# Side-chain edits in a minibinder against a Clostridium DUF4303 protein

The binder covers a largely acidic surface of a DUF4303 domain-containing protein from Clostridium, where aspartates and glutamates lie among aromatic side chains, serines and an exposed methionine. All structures and effects on binding described here come from computational prediction, not from experiment.

Target sequence: MSEELFKELKKELKLAIVKHYKEIEEMFRGKDFYGYALYTSDDVSSIVAVANTSDSIPVDVSDEMYIYYRYSPDEWSQWDDFEIFDTVNKIIEESYCLPNAEFSRVKSKILSSSLETMMELQREGLFGVKSDEKYLIIWVSDSDDSIMEISAKELNTSKVYEDYTEEFE

Starting binder, 74 residues: MRFLSKKSNYFRLMRLLKKLEKKATKKGNGDILIAVIIIARIIKKLAKKNNGTIDSDVFDFLRELIISLIRAVK

Predicted structure:
């Protein structure tokens, strides 16, 4: 029963990310769209996606704060997902309402399902080939959840992961 | 923003403070390392009084202070 709901979650999350990412690619045509993140809070009650371009970074590449702004989704400029994640968030809400739902187990399953979906889409080529000039992450705004470091490692090149760990770990 | 909550402000400040600590350690600046301890204590006390949250005006002030210190460390 619960396995079917998380299978549905992954399916709908995959559809949402594909739709959103392609809309952002078109919106940012001619710009350096380098950053894409799934964004949630510590209770993982909903997911949105956020994006960033290099020209939105408020400091020059030589500035000591550059990596902070580049890799902190909290500072990014593109937050509108146009309700694309509404179906995903309805499924997330339902998962916490299941009989015998246990918060930490459901939260863990949503986060792992999200990472698996991002990795699958990366293998399918949605995000292009891994590159030092691209950054993908699952970000938790109000805790130090391990999914942030895990996703930084799994979704990025070694160089980007090293920059992430130097800045945040 | 829905996800840029007052609770996230606490973690945003602590992440910036960690950046200041790392730079001060690299430069061997003991006076700034003491300031990091004091600022961390202030942030934690403010959050404790406010159910784990930092109000936006306090956040903006502390954020600018910490960034200014990061830029000033010698």
């Amino acid at each position: 029963m619960s396995e079917e709901l998380f299978k549905e979650l992954k399916k709908e999350l995959k559809l949402a990310i594909v739709k959103h990412y392609k809309e952002i690619e078109e919106m940012f045509r001619g710009k350096d769209f380098y950053g894409y993140a799934l964004y949630t809070s510590d209770d993982v009650s909903s997911i949105v996606a956020v994006a960033n371009t290099s020209d939105s970074i408020p400091v020059d590449v030589s500035d000591e704060m550059y990596i902070y702004y580049r890799y902190s989704p909290d500072e990014w400029s593109q937050w509108d997902d146009f309700e694309i994640f509404d179906t995903v968030n309805k499924i997330i809400e339902e998962s916490y309402c299941l009989p015998n739902a246990e918060f930490s187990r459901v939260k863990s399953k949503i986060l792992s399902s999200s990472l698996e979906t991002m990795m699958e889409l990366q293998r399918e080529g949605l995000f292009g080939v891994k590159s030092d000039e691209k950054y993908l992450i699952i970000w938790v705004s109000d805790s130090d959840d391990s999914i942030m470091e895990i996703s930084a490692k799994e979704l990025n090149t070694s160089k980007v992961y090293e920059d992430y760990t130097e800045e945040f770990e | 923003m829905r996800f840029l909550s007052k609770k996230s402000n606490y973690f945003r400040l602590m992440r910036l403070l960690k950046k200041l600590e790392k730079k001060a350690t690299k430069k061997g600046n003991g006076d700034i390392l003491i300031a990091v301890i004091i600022i961390a204590r202030i942030i934690k006390k403010l959050a404790k009084k406010n159910n784990g949250t930092i109000d936006s005006d306090v956040f903006d002030f502390l954020r600018e202070l910490i960034i200014s210190l990061i830029r000033a460390v010698k």

The binder meets this surface with its N-terminal loop and its first and third helices. Each trial edits the current lead, initially the starting design, and is compared with it. Edits always refer to binder residues.

## Trial 1

The change is Leu4Glu + Arg15Lys, and the predicted hold on the target is much looser. Leu4, in the loop, packs against target Asp74 and Trp79; glutamate, probably unwelcome beside an aspartate, makes no lasting contact. Arg15, in the first helix, forms salt bridges with target Asp74 and Asp144, hydrogen-bonds to the backbone of Val140 and Ser143, and rests on Trp139. Lysine keeps only the Trp139 contact, suggesting that charge alone cannot replace arginine's branched array of hydrogen-bond donors.

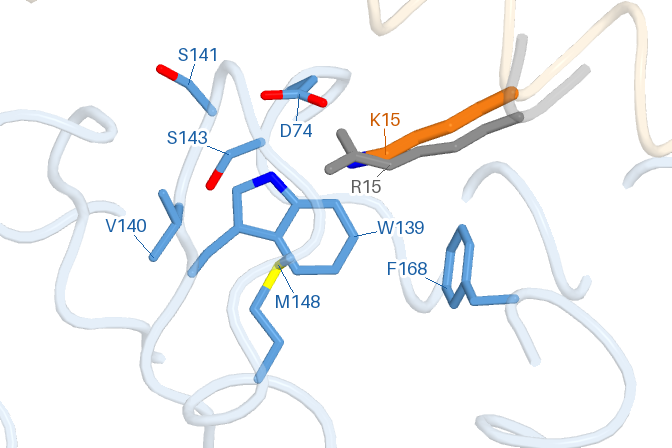
Arg15Lys near target Asp74, Trp139, Val140 and Ser143, with the old side chain gray, the new one orange and target residues blue. The close-ups each come from a single predicted structure, whose polar contacts are dashed; the text follows the consensus of the predictions, so the two can differ.

## Trial 2

For Met1Glu + Phe3Asn + Arg12Pro, the computed change in binding is a large decrease. Met1 leaves target Trp79, and Phe3 leaves a patch formed by Tyr39, Thr40, Ser41, Ser46 and Val48; neither polar replacement finds a steady partner. Pro12 still touches target Asp74 but loses the Glu75 salt bridge and may strain the first helix. The binder's Lys7 and Ser8 also disengage, and Arg15 loses its bridge to target Asp144.

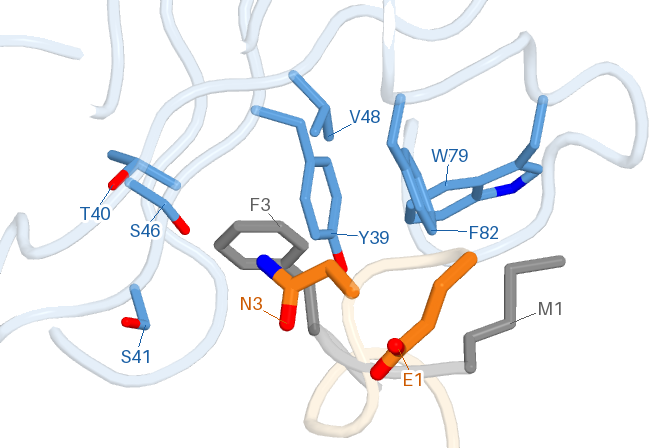
Phe3Asn and Met1Glu beside target Tyr39, Ser46, Val48 and Trp79.

## Trial 3

With Phe11His + Lys22Asn, predicted affinity falls below that of the current lead. Phe11, in the first helix, lies across target Asp142, Ser143 and Asp144. Histidine stays there, exchanging packing on Asp144 for a hydrogen bond. Asn22, perhaps too short, loses the lysine's hydrogen bonds to the target backbone at Glu166 and Glu169. Either edit could be responsible.

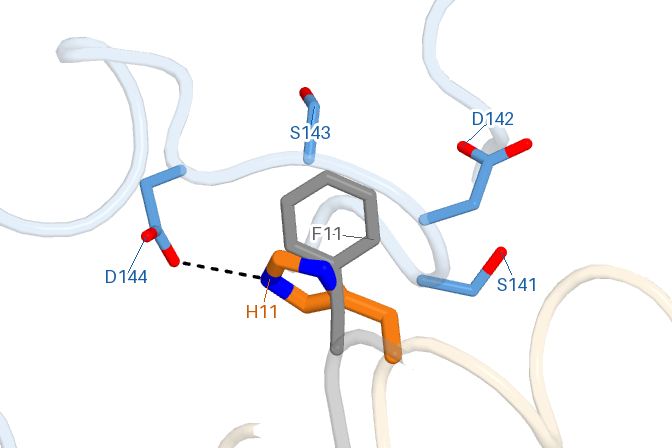
Phe11His against target Asp142, Ser143 and Asp144.

## Trial 4

The verdict on Arg15Asn + Leu16Lys + Lys18Ile is greatly reduced predicted binding. The variant cannot be placed reliably, so only the original contacts are informative. The edits remove Arg15's polar network, Leu16's packing on target Tyr68, and the amine through which Lys18 bonds to the backbone of target Glu169. Losing so much along the first helix plausibly unseats it.

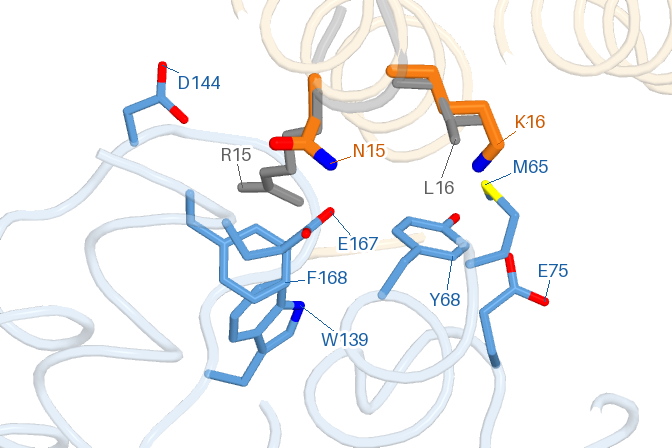
Arg15Asn and Leu16Lys near target Tyr68, Trp139 and Asp144, with the variant overlaid on the earlier pose.

## Trial 5

The model suggests that Leu4Ala + Lys19Arg + Ile70Thr leaves affinity far lower than before, with no dependable binding arrangement. In the current lead, Leu4 covers target Asp74 and Trp79, Lys19 lies along Met65 and pairs with Glu167, and Ile70 meets Met65 from the third helix. Arginine preserves the charge, but alanine and threonine offer less nonpolar surface, which may weaken packing at both sites.

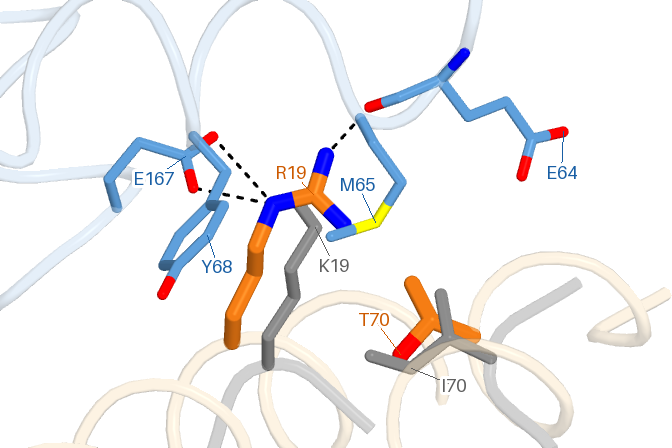
Lys19Arg and Ile70Thr around target Glu64, Met65, Tyr68 and Glu167.

## Trial 6

In the Arg2Pro + Lys7Gln + Ile70Arg variant, association with the target is predicted to be weaker than in the current lead. Arg2 only grazes target Ser46, while Lys7 packs on Asp142; neither replacement holds a contact. Arg70 stays on target Met65 and adds salt bridges to Glu64 and Glu167. However, binder Lys19 leaves Met65 and Glu167 for Glu166, so the new arginine may be displacing an existing interaction.

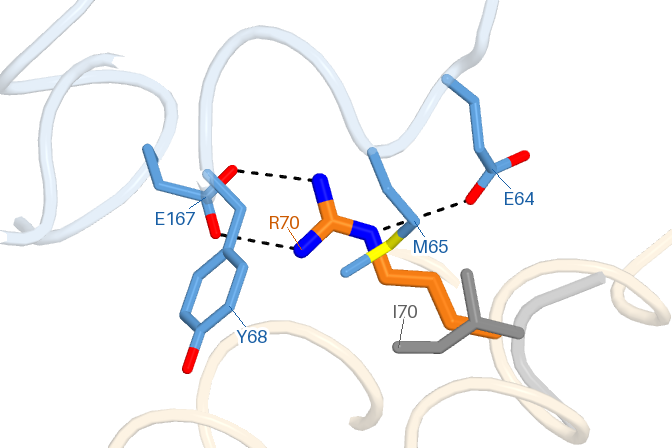
Ile70Arg among target Glu64, Met65, Tyr68 and Glu167.

## Trial 7

The change is Lys27Tyr + Lys48Ser + Arg63Lys, and the modelled grip is tighter. Positions 27 and 48, in the first and second helices, have no steady target contact before or after. In the third helix, Lys63 retains the arginine's salt bridge with target Glu75 but drops its hydrogen bond to Tyr69. The contacts do not explain the gain. All three edits carry forward into the current lead.

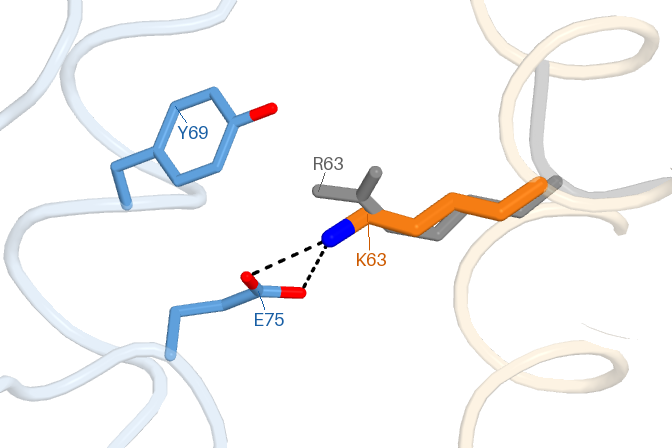
Arg63Lys beside target Tyr69 and Glu75.

## Trial 8

For Arg2Met + Lys18Met + Ile70Gly, computed binding drops steeply, and the complex has no reliable geometry. In the current lead, Arg2 now pairs with target Asp81, whereas Lys18 only brushes Phe168 and Glu169. The methionines remove positive charge facing an acidic surface. Glycine removes the side chain that covers target Met65 and may also loosen the third helix.

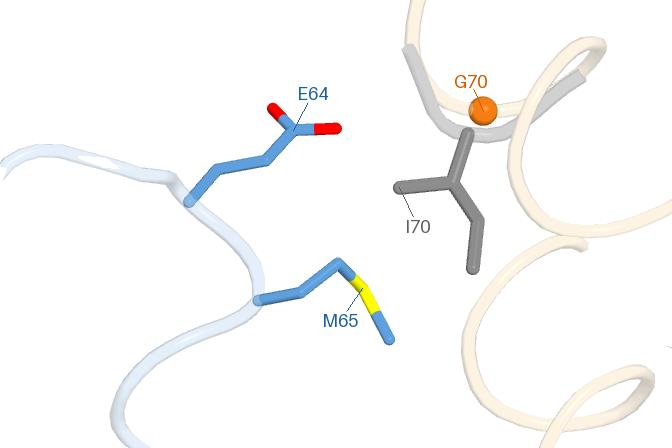
Ile70Gly next to target Glu64 and Met65.

## Trial 9

With Arg15Lys + Leu16Lys + Lys22Met, predicted affinity is greatly diminished, and the binder's placement is uncertain. Lysine at 15 again replaces the group that links target Asp74, Asp144 and the nearby backbone. Lys16 puts a charge where leucine meets target Tyr68, and Met22 has no amine for the backbone of Glu166 and Glu169. The result echoes trials 1 and 4, without isolating any edit.

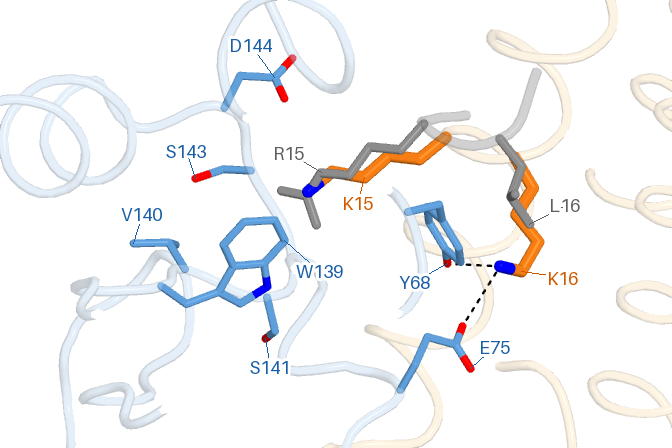
Arg15Lys and Leu16Lys near target Tyr68, Trp139, Ser143 and Asp144.

## Trial 10

The verdict on Leu4Ile + Lys23Gln is reduced predicted binding. Isoleucine keeps the leucine's packing on target Asp74 and Trp79. Lys23, in the first helix, forms a salt bridge with target Glu64, which neutral glutamine scarcely reaches. Although binder Lys19 gains a hydrogen bond to the Glu64 backbone, the missing charge pair is the likeliest explanation.

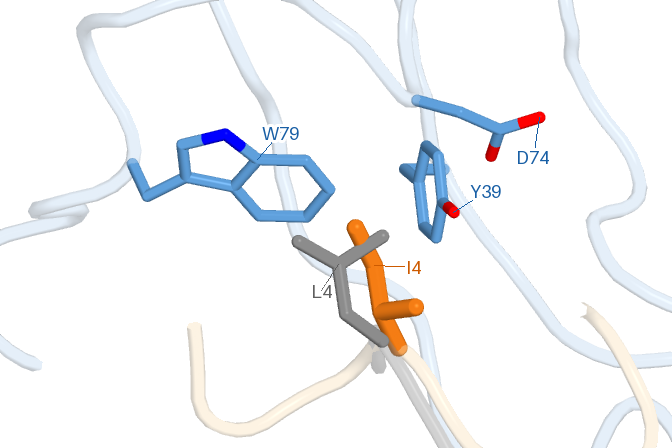
Leu4Ile against target Tyr39, Asp74 and Trp79.

## Trial 11

The model suggests that Phe3Ala + Ser8Leu + Arg12Tyr leaves affinity much lower. Alanine vacates the target patch of Tyr39, Thr40, Ser46 and Val48, and Leu8 loses the serine's contact with Ser141. Tyr12 packs on target Asp74 and Glu75, but a hydrogen bond replaces the Glu75 salt bridge. The binder shifts, with Leu4 moving from target Asp74 to Val48 and Lys6 reaching Trp79, apparently without making up the losses.

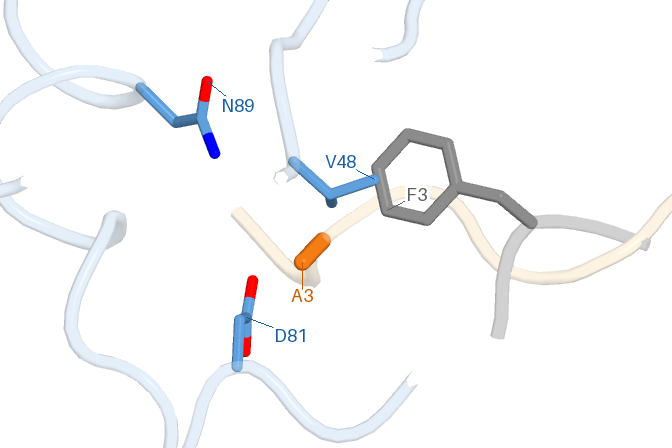
Phe3Ala near target Val48, Asp81 and Asn89, with the old binder overlaid on the new pose.

## Trial 12

In the Arg2Pro + Ser5Pro variant, the predicted association is stronger than in the current lead. Pro2 gives up the salt bridge with target Asp81 and only skims the surface. Position 5, previously without a steady partner, now packs its proline ring on target Tyr39, Thr40, Ser46 and Val48, the patch that Phe3 occupied.

The pose shifts: Leu4 leaves target Asp74 for Phe82, Ser8 leaves Ser141, and the backbones of Phe3 and Lys6 hydrogen-bond to target Ser46 and Ser141, respectively. The prolines may stiffen the loop in a better-fitting shape. Both carry forward, though neither earns separate credit; Arg2Pro also appears in the weaker variant of trial 6.

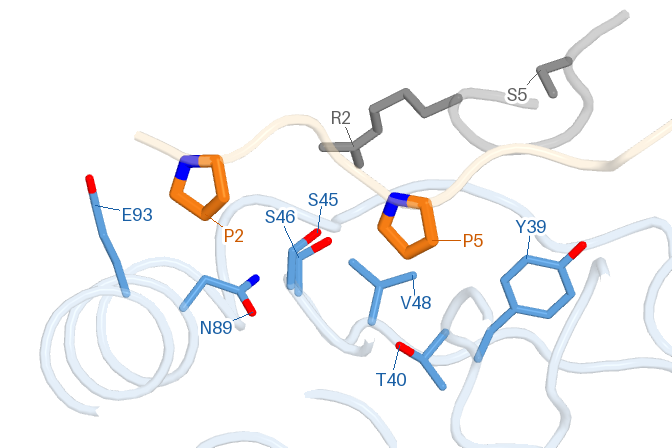
Ser5Pro and Arg2Pro near target Tyr39, Thr40, Ser46, Val48 and Glu93, with the old binder overlaid on the new pose.

## Trial 13

The change is Met1Asp + Ser8Thr, and the predicted hold is looser. Met1 makes only glancing contact with target Glu93, while aspartate brings negative charge close to Asp81 and Asp86. Thr8 packs on target Asp142, as serine now does. Repulsion may disturb the loop, since Leu4 loses target Phe82, Pro5 loses Ser46, and Lys7 loses a hydrogen bond to the Asp74 backbone.

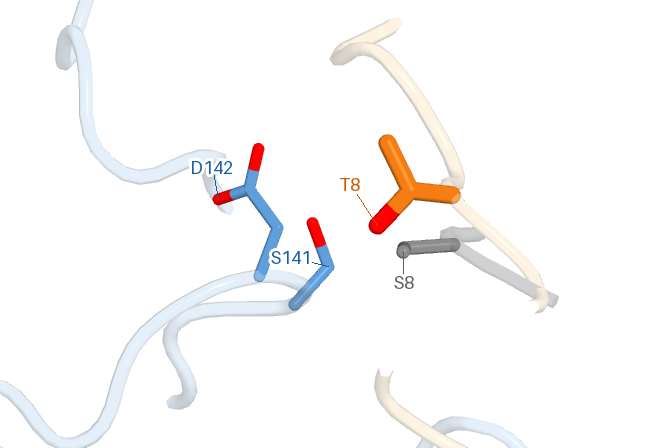
Ser8Thr beside target Ser141 and Asp142.

## Trial 14

For Phe3Pro + Leu4Tyr + Lys6Glu, computed binding decreases. Pro3, which has no backbone amide hydrogen, trades the hydrogen bond to target Ser46 for packing on Tyr39 and Trp79. Tyr4 loses target Phe82, and Glu6 loses the backbone bond to Ser141. Although Pro2 and Ser8 gain contacts, Pro5 slips off most of its patch, suggesting that its fit depends on its neighbours.

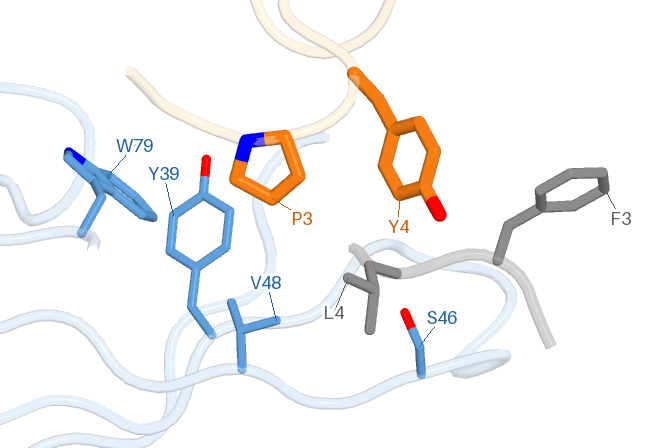
Phe3Pro and Leu4Tyr near target Tyr39, Ser46, Val48 and Trp79, with the old binder overlaid on the new pose.

## Trial 15

With Pro2Asn + Ser8Tyr, predicted affinity declines relative to the current lead. Asn2 lacks even the proline's light contacts around target Ser45 and Asn89, and Tyr8 loses the serine's packing on Asp142. Phe3 gains packing on target Ser46, but Pro5 withdraws from Thr40, Ser46 and Val48. Added flexibility at position 2 or bulk at position 8 could account for this.

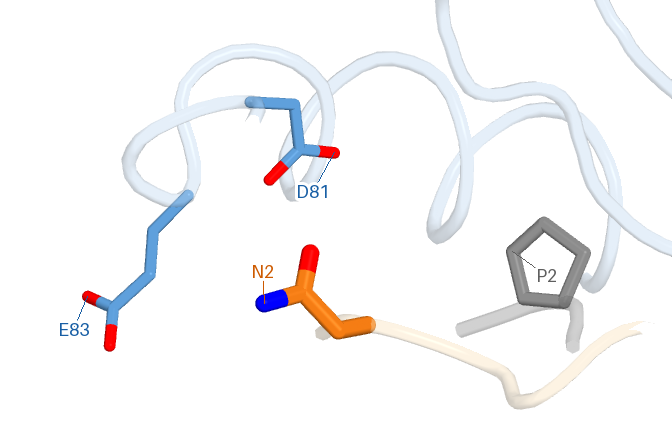
Pro2Asn near target Asp81 and Glu83, with the old binder overlaid on the new pose.

## Trial 16

The verdict on Met1Phe + Lys19Met is sharply reduced predicted binding. Phe1 finds no stable partner, although the methionine it replaces hardly touches target Glu93. Met19 packs on target Met65 and Tyr68 but loses the lysine's packing and salt bridge with Glu167. That loss is the more plausible cause, since lysine offers both a nonpolar stem and a charged tip.

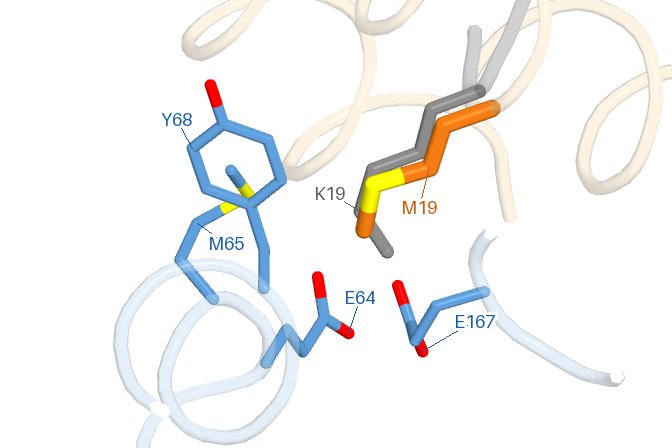
Lys19Met among target Glu64, Met65, Tyr68 and Glu167.

## Trial 17

The model suggests that Arg15Trp + Lys19His + Ile70Pro leaves affinity far lower, and it gives no trustworthy placement. Tryptophan cannot reproduce the arginine's salt bridges with target Asp74 and Asp144. Histidine is shorter than lysine and mostly neutral, a poor match for target Glu167. Proline replaces the isoleucine on target Met65 and may distort the third helix.

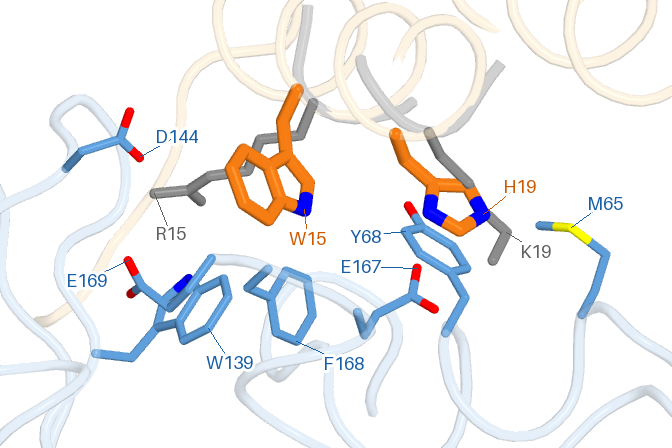
Arg15Trp and Lys19His near target Met65, Trp139, Asp144 and Glu167, with the variant overlaid on the earlier pose.

## The final design

The best design is the trial 12 variant, carrying Arg2Pro + Ser5Pro + Lys27Tyr + Lys48Ser + Arg63Lys. It is predicted to bind far better than the starting design, with a confidently modelled interface.

Final sequence: MPFLPKKSNYFRLMRLLKKLEKKATKYGNGDILIAVIIIARIIKKLASKNNGTIDSDVFDFLKELIISLIRAVK

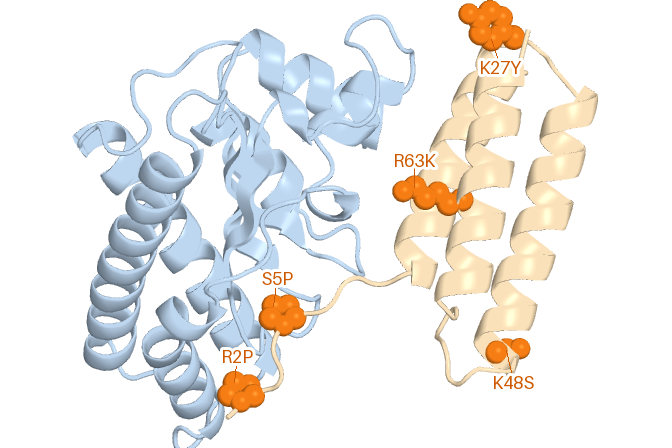
The final complex, with the target pale blue, the binder pale orange and side chains that differ from the start as orange spheres.

## What the target wants from a binder

Because every trial combines edits, preferences at single positions remain inferences. The predictions favor a first helix with well-placed positive side chains. Arg15 appears central, linking target Asp74, Asp144, Trp139 and the nearby backbone; every variant that replaces it, even with lysine, fares far worse. Arg12 pairs with target Glu75, Lys19 with Glu167 and Lys23 with Glu64, while Lys22 reaches the Glu166 backbone. From the third helix, Lys63 and Arg71 pair with target Glu75 and Asp63.

Between these charges, the predictions favor nonpolar packing: Phe11 on target Asp142 to Asp144, Leu16 on Tyr68, and Ile67 and Ile70 on Met65. In the loop, they favor prolines at 2 and 5 together, with Pro5 on the target's Tyr39 and Val48 patch, Leu4 on Phe82, Lys7 on Asp74 and Trp79, and a small serine at 8. Backbone hydrogen bonds from Phe3 and Lys6 complete the fit.

The predictions argue against acidic residues in this loop, neutral replacements for the first helix's charged contacts, proline within the contacting helices, and smaller or charged substitutes for the side chains covering target Met65 and Tyr68.